# Shaping a minibinder for a bacterial RES domain-containing protein

The surface to be covered on this bacterial RES domain-containing protein combines short helical stretches with neighboring loops, and carries a mixture of nonpolar, polar and charged side chains.

Target sequence: MEVFRLAREKYALPLSGKGAAIKGARWNSIGIELIYTAENRSLAMAEVAVHLTWATLPDDYVLMTIEIPNDVPFLKLTENDLPLDWKAFPHPPSTQKIGDSFVEQNKFALLFIPSVVTMGDYNVLINPYHADFKRISIKKIEKFPFDQRIFK

Starting minibinder, 77 residues: QNPFGPGFKALAQILIRHVAELVRSGRDPEQVEFLLRFIAFLIGYLPPSDREAILREAERRIGPEARERIERAMREQ

Folding the sequences together gives this model.
Amino acid sequence: MEVFRLAREKYALPLSGKGAAIKGARWNSIGIELIYTAENRSLAMAEVAVHLTWATLPDDYVLMTIEIPNDVPFLKLTENDLPLDWKAFPHPPSTQKIGDSFVEQNKFALLFIPSVVTMGDYNVLINPYHADFKRISIKKIEKFPFDQRIFK
Amino acid sequence: QNPFGPGFKALAQILIRHVAELVRSGRDPEQVEFLLRFIAFLIGYLPPSDREAILREAERRIGPEARERIERAMREQ
């Protein structure tokens, strides 16, 4: 299967959860490595786009295509499995506990989580400590064609 | 050929829904303006039929003013 991530080129390699560990994110606490991907290109792009501002649009974004063998163990949660506040902004401790537990239990390499950006789509979170992580690889990196005329 | 073309249509549709929520809540007018300009940028890469479909969706979900703002941004870019 393929999953996608839009990232700054300087952070594209190696495939890593260290960025998420620095400040935490919706599904991980500070210090927990977790790799955030999207099940499709449009979701990967949308997650970056909804946070962009007038300040500057970086021109070094790349779209990463990540290959995952079909037999990699996964857990899938639906909205019914999530705490009522899972979409809250700022993100709640309740969702961080879910992602932290997924990494710490280390039973699955992948966690499928409903997207807060696009209803019905899924993010695919990758546990970099799982034994099957070494089977997950970057298949392709493509320059994302942002144009600075948007801001001027 | 634009390798992102099909992805840009889906992204524009997502952004229209997001803008509709912002407008309905009366929040973040600067973000609304940025996103309408970004939609204009994305659909500039699409075939004319897809551009018209996105413009109709923007009018339907947000309103005729939003369509006009996207069209103006397309001409300025």

All structures and binding changes here are computed by a model that judges predicted interfaces; none is measured. Each design makes substitutions in the binder and is compared with the parent sequence, the best one so far.

## Ile14Val/Phe34Met/Phe38Leu

Problem: The starting binder has no reliable pose, so its contacts are unknown. What comes of trimming Ile14 in helix 1 and removing two rings from helix 2?

Solution: The design is inferior by the score and is dropped. Its pose stays uncertain, leaving no contacts to explain why.

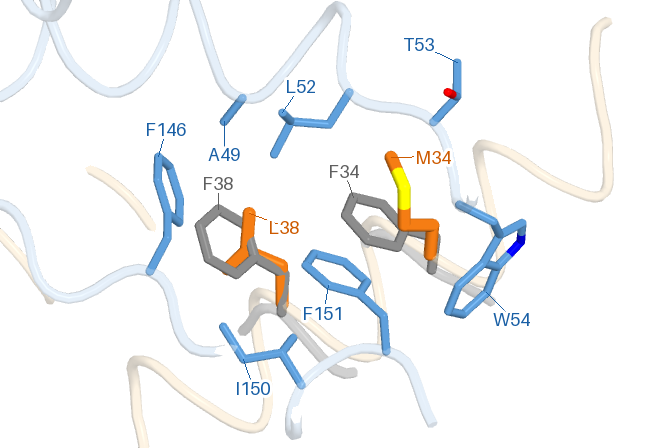
Phe34Met/Phe38Leu near target Leu52, Trp54 and Ile150, with old side chains gray, new ones orange and target residues blue. The close-ups each come from a single predicted structure, whose polar contacts are dashed; only those that persist from model to model count as bonds in the text.

## Phe4Trp/Phe38Tyr

Problem: With contacts still unknown, how do larger aromatics fare at binder loop position 4 and helix 2 position 38?

Solution: The calculation disfavors them, again without a dependable pose to interpret. The parent sequence stays.

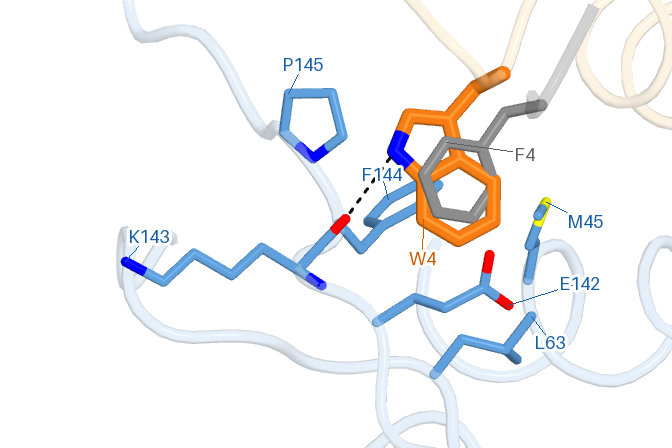
Phe4Trp near target Met45, Leu63 and Phe144.

## Phe4Tyr/Phe34Arg/Phe41Ala

Problem: What if the same unplaced binder gains a hydroxyl at position 4 while helix 2 trades two rings for arginine and alanine?

Solution: This design is inferior by the score and is set aside. No clear placement emerges to suggest a cause.

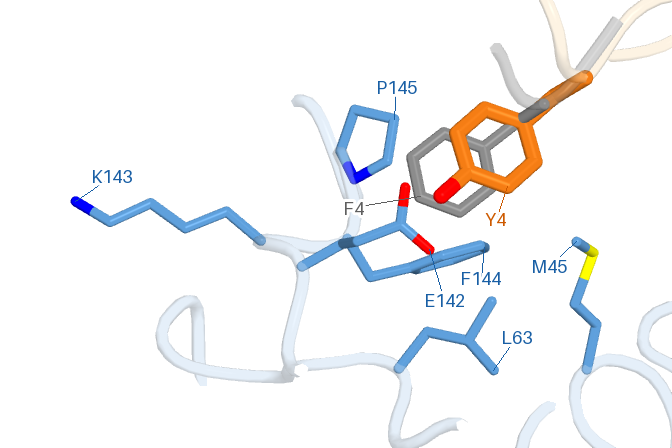
Phe4Tyr near target Met45, Phe144 and Pro145.

## Gly7Asp/Phe41Trp/Met74Leu

Problem: These residues, in helices 1, 2 and 4 respectively, have no assignable partners. What do an acid, a larger ring and a leucine do?

Solution: The calculation strongly favors this design, which becomes the parent sequence. A definite pose appears: Asp7 forms a salt bridge with target Arg41 and touches Met45, while Trp41 lies against target Pro145, Phe146 and Ile150. Leu74 makes no lasting contact. The charge pair and broad ring plausibly anchor both contacting helices, though no substitution is tested alone.

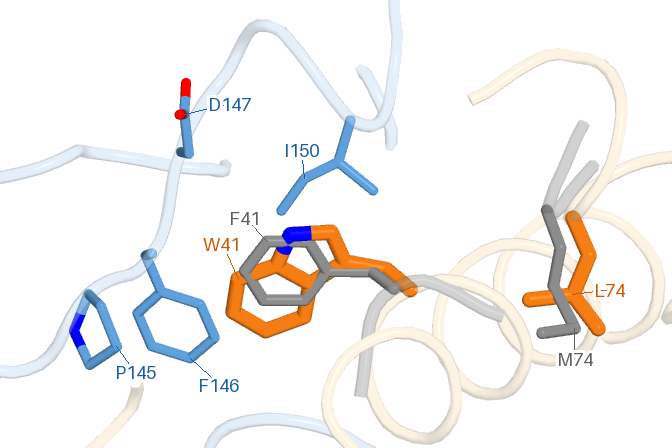
Phe41Trp/Met74Leu, shown with target Pro145, Phe146 and Ile150.

## Leu11Tyr/Gln77Glu

Problem: Leu11 in helix 1 rests on target Met45 and Ala46, and the binder's terminal Gln77 grazes target Ile150. How do tyrosine and glutamate compare?

Solution: They are far inferior by the score and are discarded. The pose becomes uncertain, perhaps because tyrosine fits poorly in leucine's space.

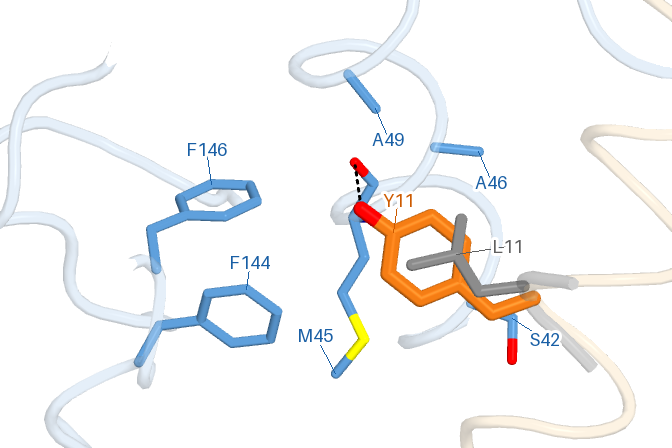
Leu11Tyr near target Met45 and Ala46.

## Ile14Gln/His18Lys/Glu76Trp

Problem: In helix 1, Ile14 meets target Ser42 and Ala46, and His18 meets target Val50. Glu76 in helix 4 brushes target Lys152. What follows from replacing all three?

Solution: The design is strongly disfavored by the calculation. Gln14 hydrogen-bonds to target Ser42 and Asp121 and reaches Thr118 but leaves Ala46; the other two positions keep their partners. The new bonds may not repay the cost of stripping water from an amide.

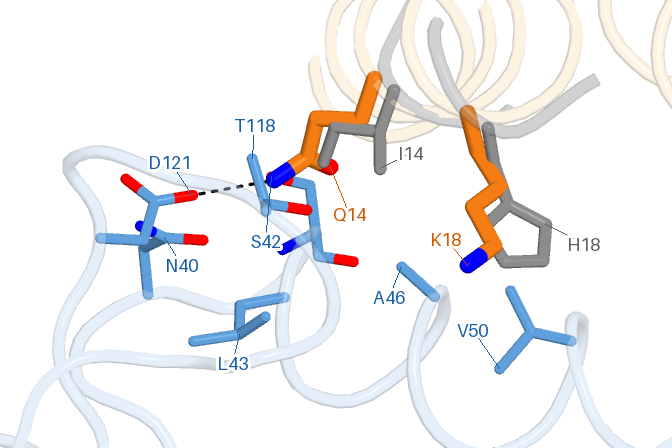
Ile14Gln/His18Lys near target Ser42, Val50 and Asp121.

## Pro6Glu/His18Tyr/Leu42Val

Problem: His18 touches target Val50, whereas the binder's Pro6 (helix 1) and Leu42 (helix 2) have no consistent partner. How does this combination fare?

Solution: It is superior by the score and is carried forward. Tyr18 spans target Val50 and Val117. The binder also gains contacts from Asp7, Phe8 and Leu15 to target Ser42, Met45 and Ala46 respectively, though its Gln31 loses a hydrogen bond. Tyrosine's longer reach is a plausible contributor, but the other substitutions could help indirectly.

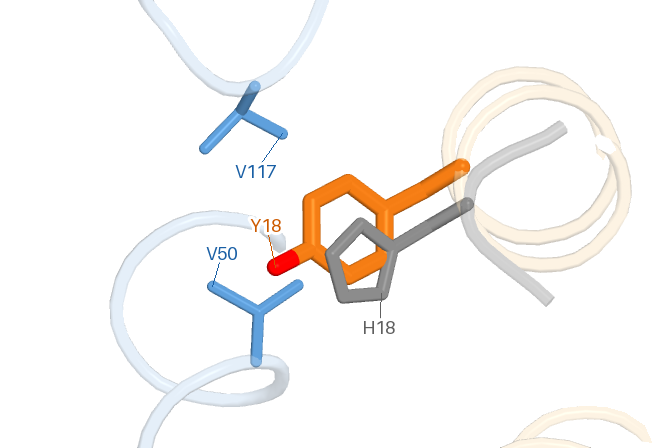
His18Tyr beside target Val50 and Val117.

## Phe8His/Arg37Gln/Gln77Glu

Problem: Phe8 in helix 1 contacts target Met45, Phe144 and Pro145. Arg37 in helix 2 engages target Trp54, Phe151 and Lys152, and Gln77 bonds to the target's Arg149 backbone. What happens when all three change?

Solution: The calculation heavily disfavors the result. His8 bonds to the target's Pro145 backbone but leaves Met45, while Gln37 and Glu77 keep only glancing contacts. Lost packing and lost hydrogen bonds probably both matter.

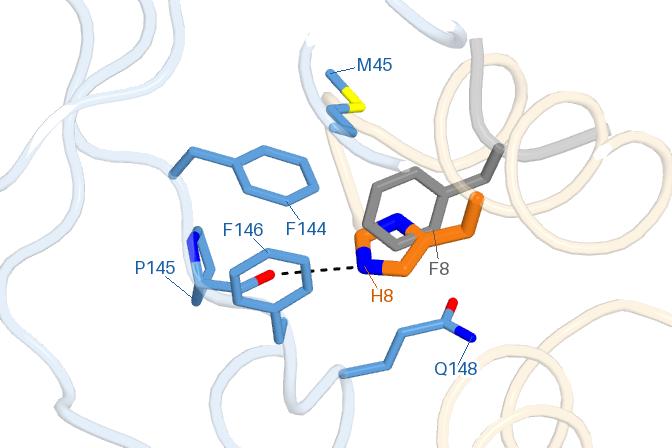
Phe8His near target Met45, Phe144 and Pro145.

## Phe8Gln/Leu35Phe/Tyr45Glu

Problem: Phe8 sits on that same nonpolar patch. In helix 2, Leu35 skims target Ala49 and Val50, and Tyr45 hydrogen-bonds to target Asp147 and Arg149. What does removing two rings and adding another do?

Solution: By the score, the design is far inferior. It has no trustworthy pose; losing the binder's Phe8 packing is one possible cause.

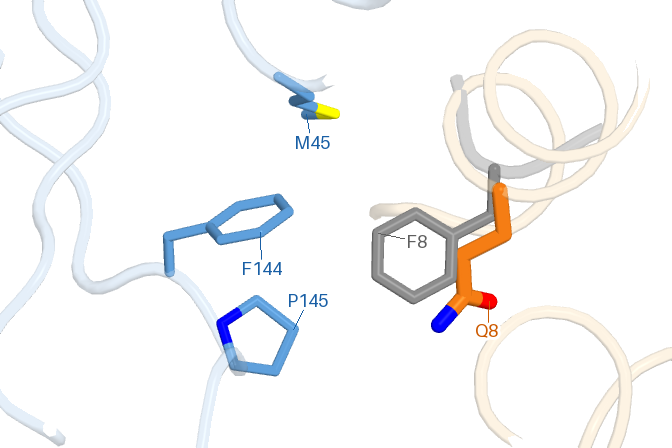
Phe8Gln near target Met45, Phe144 and Pro145.

## Phe4Leu/Ala10Ser/Leu11Asn

Problem: Phe4 nestles among target residues including Met45, Leu63 and Phe144. In helix 1, Ala10 grazes target Ser42, and Leu11 covers target Met45 and Ala46. How do smaller or more polar replacements fare?

Solution: They are strongly disfavored by the calculation. The binder can no longer be placed reliably, possibly for want of nonpolar cover around target Met45.

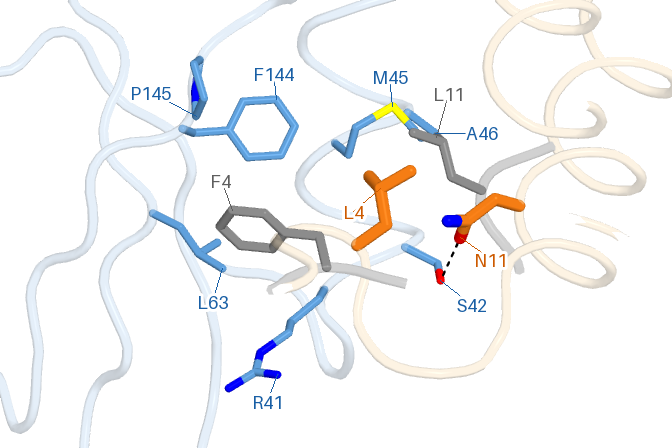
Phe4Leu/Leu11Asn near target Met45, Ala46 and Leu63.

## Phe4Leu/Trp41Val

Problem: Phe4 occupies the site just described, while Trp41 lies along target Phe144 through Asp147, plus Arg149 and Ile150, and hydrogen-bonds to Asp147. What if both become aliphatic?

Solution: The design is far inferior by the score. Leu4 merely brushes target Arg41, and Val41 retains only target Ile150. Both seem too small to cover what the rings cover.

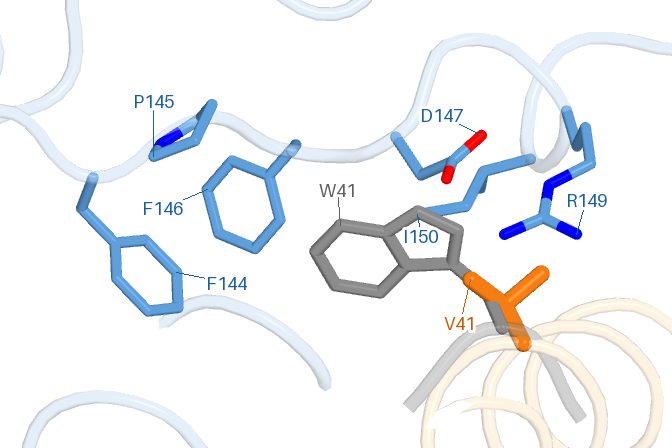
Trp41Val near target Phe146, Asp147 and Ile150.

## Leu15Ala/Glu33Tyr

Problem: Leu15 in helix 1 covers target Ala46 and Ala49; Glu33 in helix 2 just reaches target Trp54. What comes of shrinking one and enlarging the other?

Solution: The calculation disfavors the trade. Tyr33 settles against target Trp54, but Ala15 loses contact. The target's small alanines likely need a longer side chain to reach them.

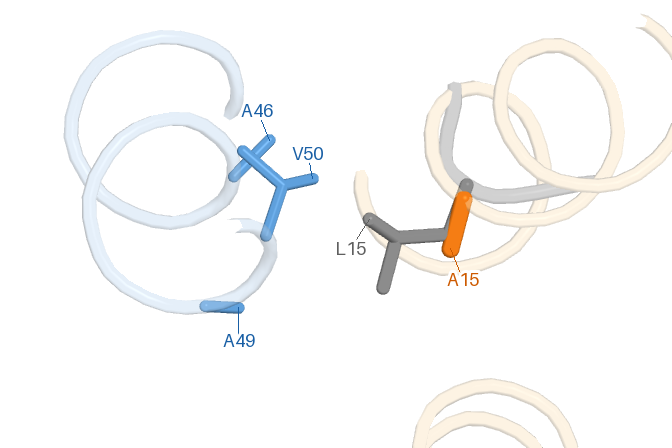
Leu15Ala near target Ala46 and Ala49.

## Glu30Lys/Trp41Tyr

Problem: Glu30 in helix 2 skims target Trp54, and Trp41 spreads over the target loop around Phe146. How do a charge reversal and a different ring compare?

Solution: Together they are inferior by the score. Lys30 remains marginal. Tyr41 hydrogen-bonds to target Asp147 and the Pro145 backbone but gives up Phe144 and Phe146, suggesting that tryptophan's breadth matters more than an added bond.

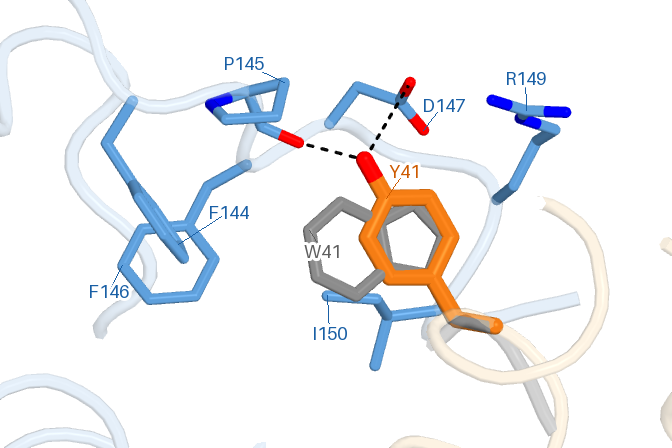
Trp41Tyr near target Pro145, Phe146 and Asp147.

## Ile14Val/Gln31Glu/Phe38Leu

Problem: Ile14 touches target Ser42, Ala46 and Thr118. In helix 2, Gln31 bonds to the target's Val50 backbone, and Phe38 meets target Ala49, Phe146 and Ile150. What do chemically similar replacements do?

Solution: The calculation strongly disfavors them. Val14 loses target Ser42, Leu38 loses target Phe146, and Glu31 loses the hydrogen bond, perhaps because a carboxylate cannot donate one. The binder's Leu15 also loses its packing, so small losses appear to accumulate.

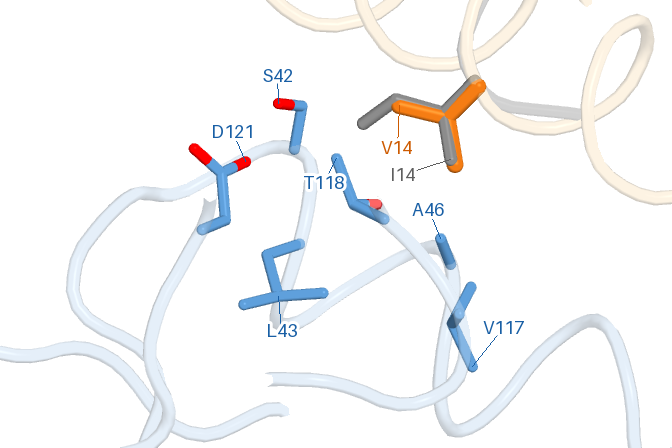
Ile14Val near target Ser42, Ala46 and Thr118.

## Leu11Asn/Arg37Tyr/Glu76Trp

Problem: Leu11 covers target Met45 and Ala46. Arg37 lies against target Trp54 and bonds to the backbone of target Lys152, a residue Glu76 grazes. How do an amide and two aromatics fare?

Solution: The result is far inferior by the score, with no dependable pose. As in the earlier Leu11Asn design, a polar group facing nonpolar surface may contribute.

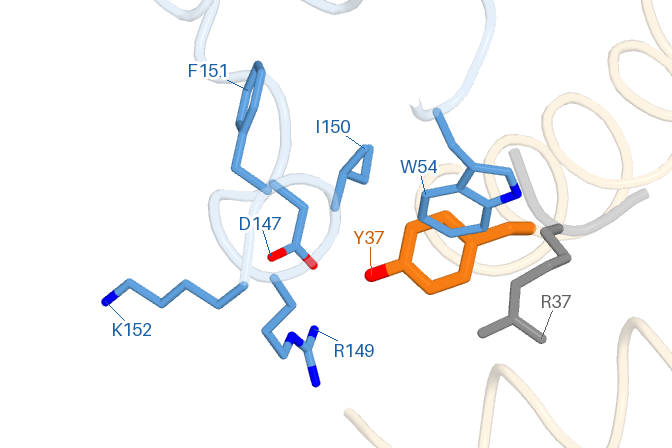
Arg37Tyr near target Trp54, Phe151 and Lys152.

## Arg17His/Glu76Lys

Problem: Arg17 in helix 1 hydrogen-bonds to target Thr118, and Glu76 lightly touches target Lys152. What do histidine and lysine change?

Solution: The design is about level by the score, so the parent sequence stays. His17 loses the bond, while Lys76 leans on target Lys152. These contacts may be peripheral, or their effects may cancel.

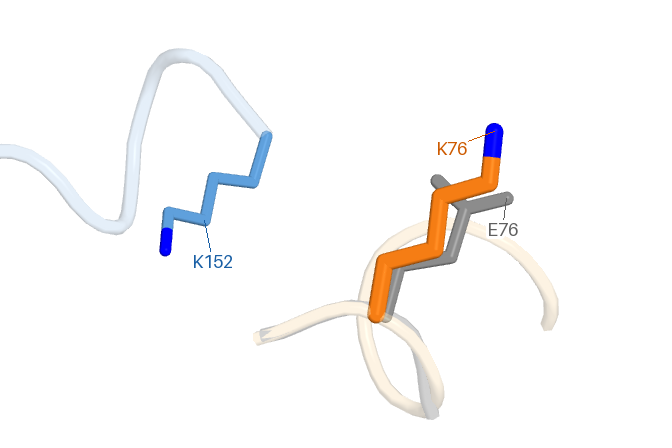
Glu76Lys beside target Lys152.

## Glu21Arg/Phe34Arg

Problem: Glu21 in helix 1 has no regular partner, while Phe34 contacts target Leu52, Trp54, Ile150 and Phe151. What happens with arginine at both?

Solution: Favored by the calculation, this design becomes the parent sequence. Arg21 hydrogen-bonds to the target backbone at Val116 and Val117. Arg34 bonds to the target's Leu52 backbone and lies along Thr53, Trp54 and Phe151. The binder's Tyr45 loses its hydrogen bonds, but reaching backbone carbonyls plausibly outweighs that. Neither arginine can be credited alone.

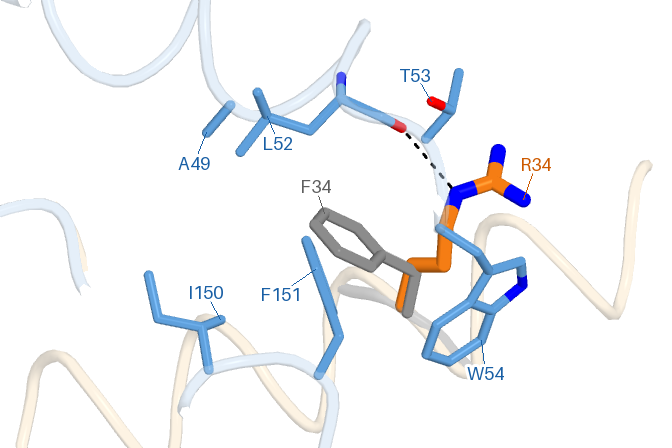
Phe34Arg near target Leu52, Trp54 and Phe151.

## Leu15Gln/Tyr18Arg/Glu30Arg

Problem: Leu15 covers target Ala46 and Ala49, Tyr18 spans target Val50 and Val117, and Glu30 brushes target Trp54. What do glutamine and two further arginines bring?

Solution: The design is heavily disfavored by the calculation. Its placement is uncertain, perhaps because polar groups suit these alanines and valines poorly.

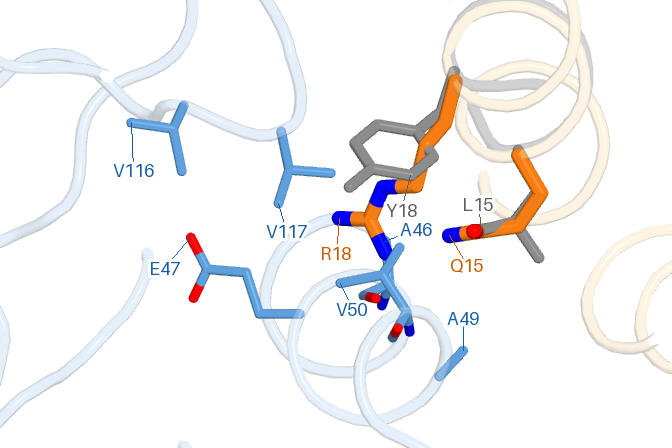
Tyr18Arg/Leu15Gln laid onto the earlier design's pose, near target Ala46, Val50 and Val117.

## Phe8His/Leu11Ile/Gln77Lys

Problem: Phe8 and Leu11 share target Met45, and Gln77 bonds to the target's Ile150 backbone. How do histidine, isoleucine and lysine compare?

Solution: They are far inferior by the score, and no reliable pose remains. Histidine's polarity or isoleucine's different branching may disturb packing, but the effects cannot be separated.

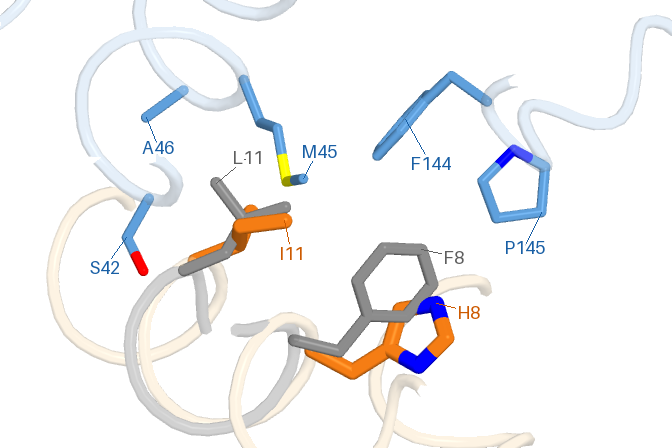
Leu11Ile/Phe8His near target Met45, Ala46 and Phe144.

## What this target wants from a binder

The best design carries Pro6Glu/Gly7Asp/His18Tyr/Glu21Arg/Phe34Arg/Phe41Trp/Leu42Val/Met74Leu. It is far superior to the start by the score and has a confidently predicted interface.

Final sequence: QNPFGEDFKALAQILIRYVARLVRSGRDPEQVERLLRFIAWVIGYLPPSDREAILREAERRIGPEARERIERALREQ

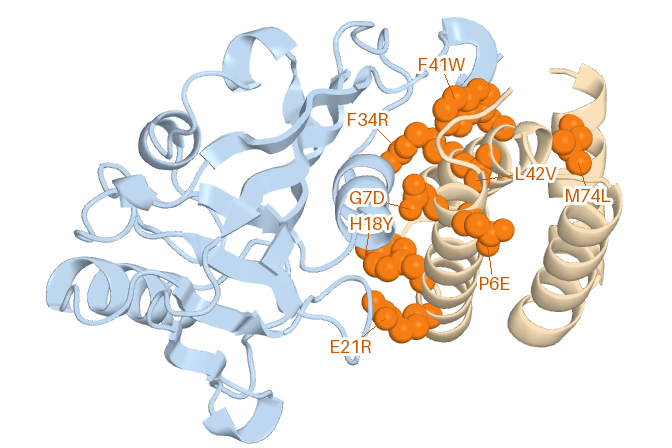
The whole final complex, with the target pale blue, the binder pale orange and side chains that differ from the start as orange spheres.

The predictions favor a nonpolar binder face over the target helix bearing Met45, Ala46, Ala49 and Val50. The binder supplies it with aromatic Phe4, Phe8 and Tyr18 and aliphatic Leu11, Ile14 and Leu15. On helix 2, the preference is for large rings, Phe38 and Trp41, against target Phe146 and Ile150.

Around this core, the favored polar residues have specific partners. Asp7 pairs with target Arg41, while the binder's Arg21, Gln31, Arg34, Arg37 and Gln77 hydrogen-bond to target backbone, with Arg34 and Arg37 also resting on target Trp54.

The predictions argue against shrinking the core side chains or making them more polar, even for an extra hydrogen bond. Every design that replaces the binder's Leu11 loses its defined pose. Because substitutions always come in groups here, each single-position preference remains an inference.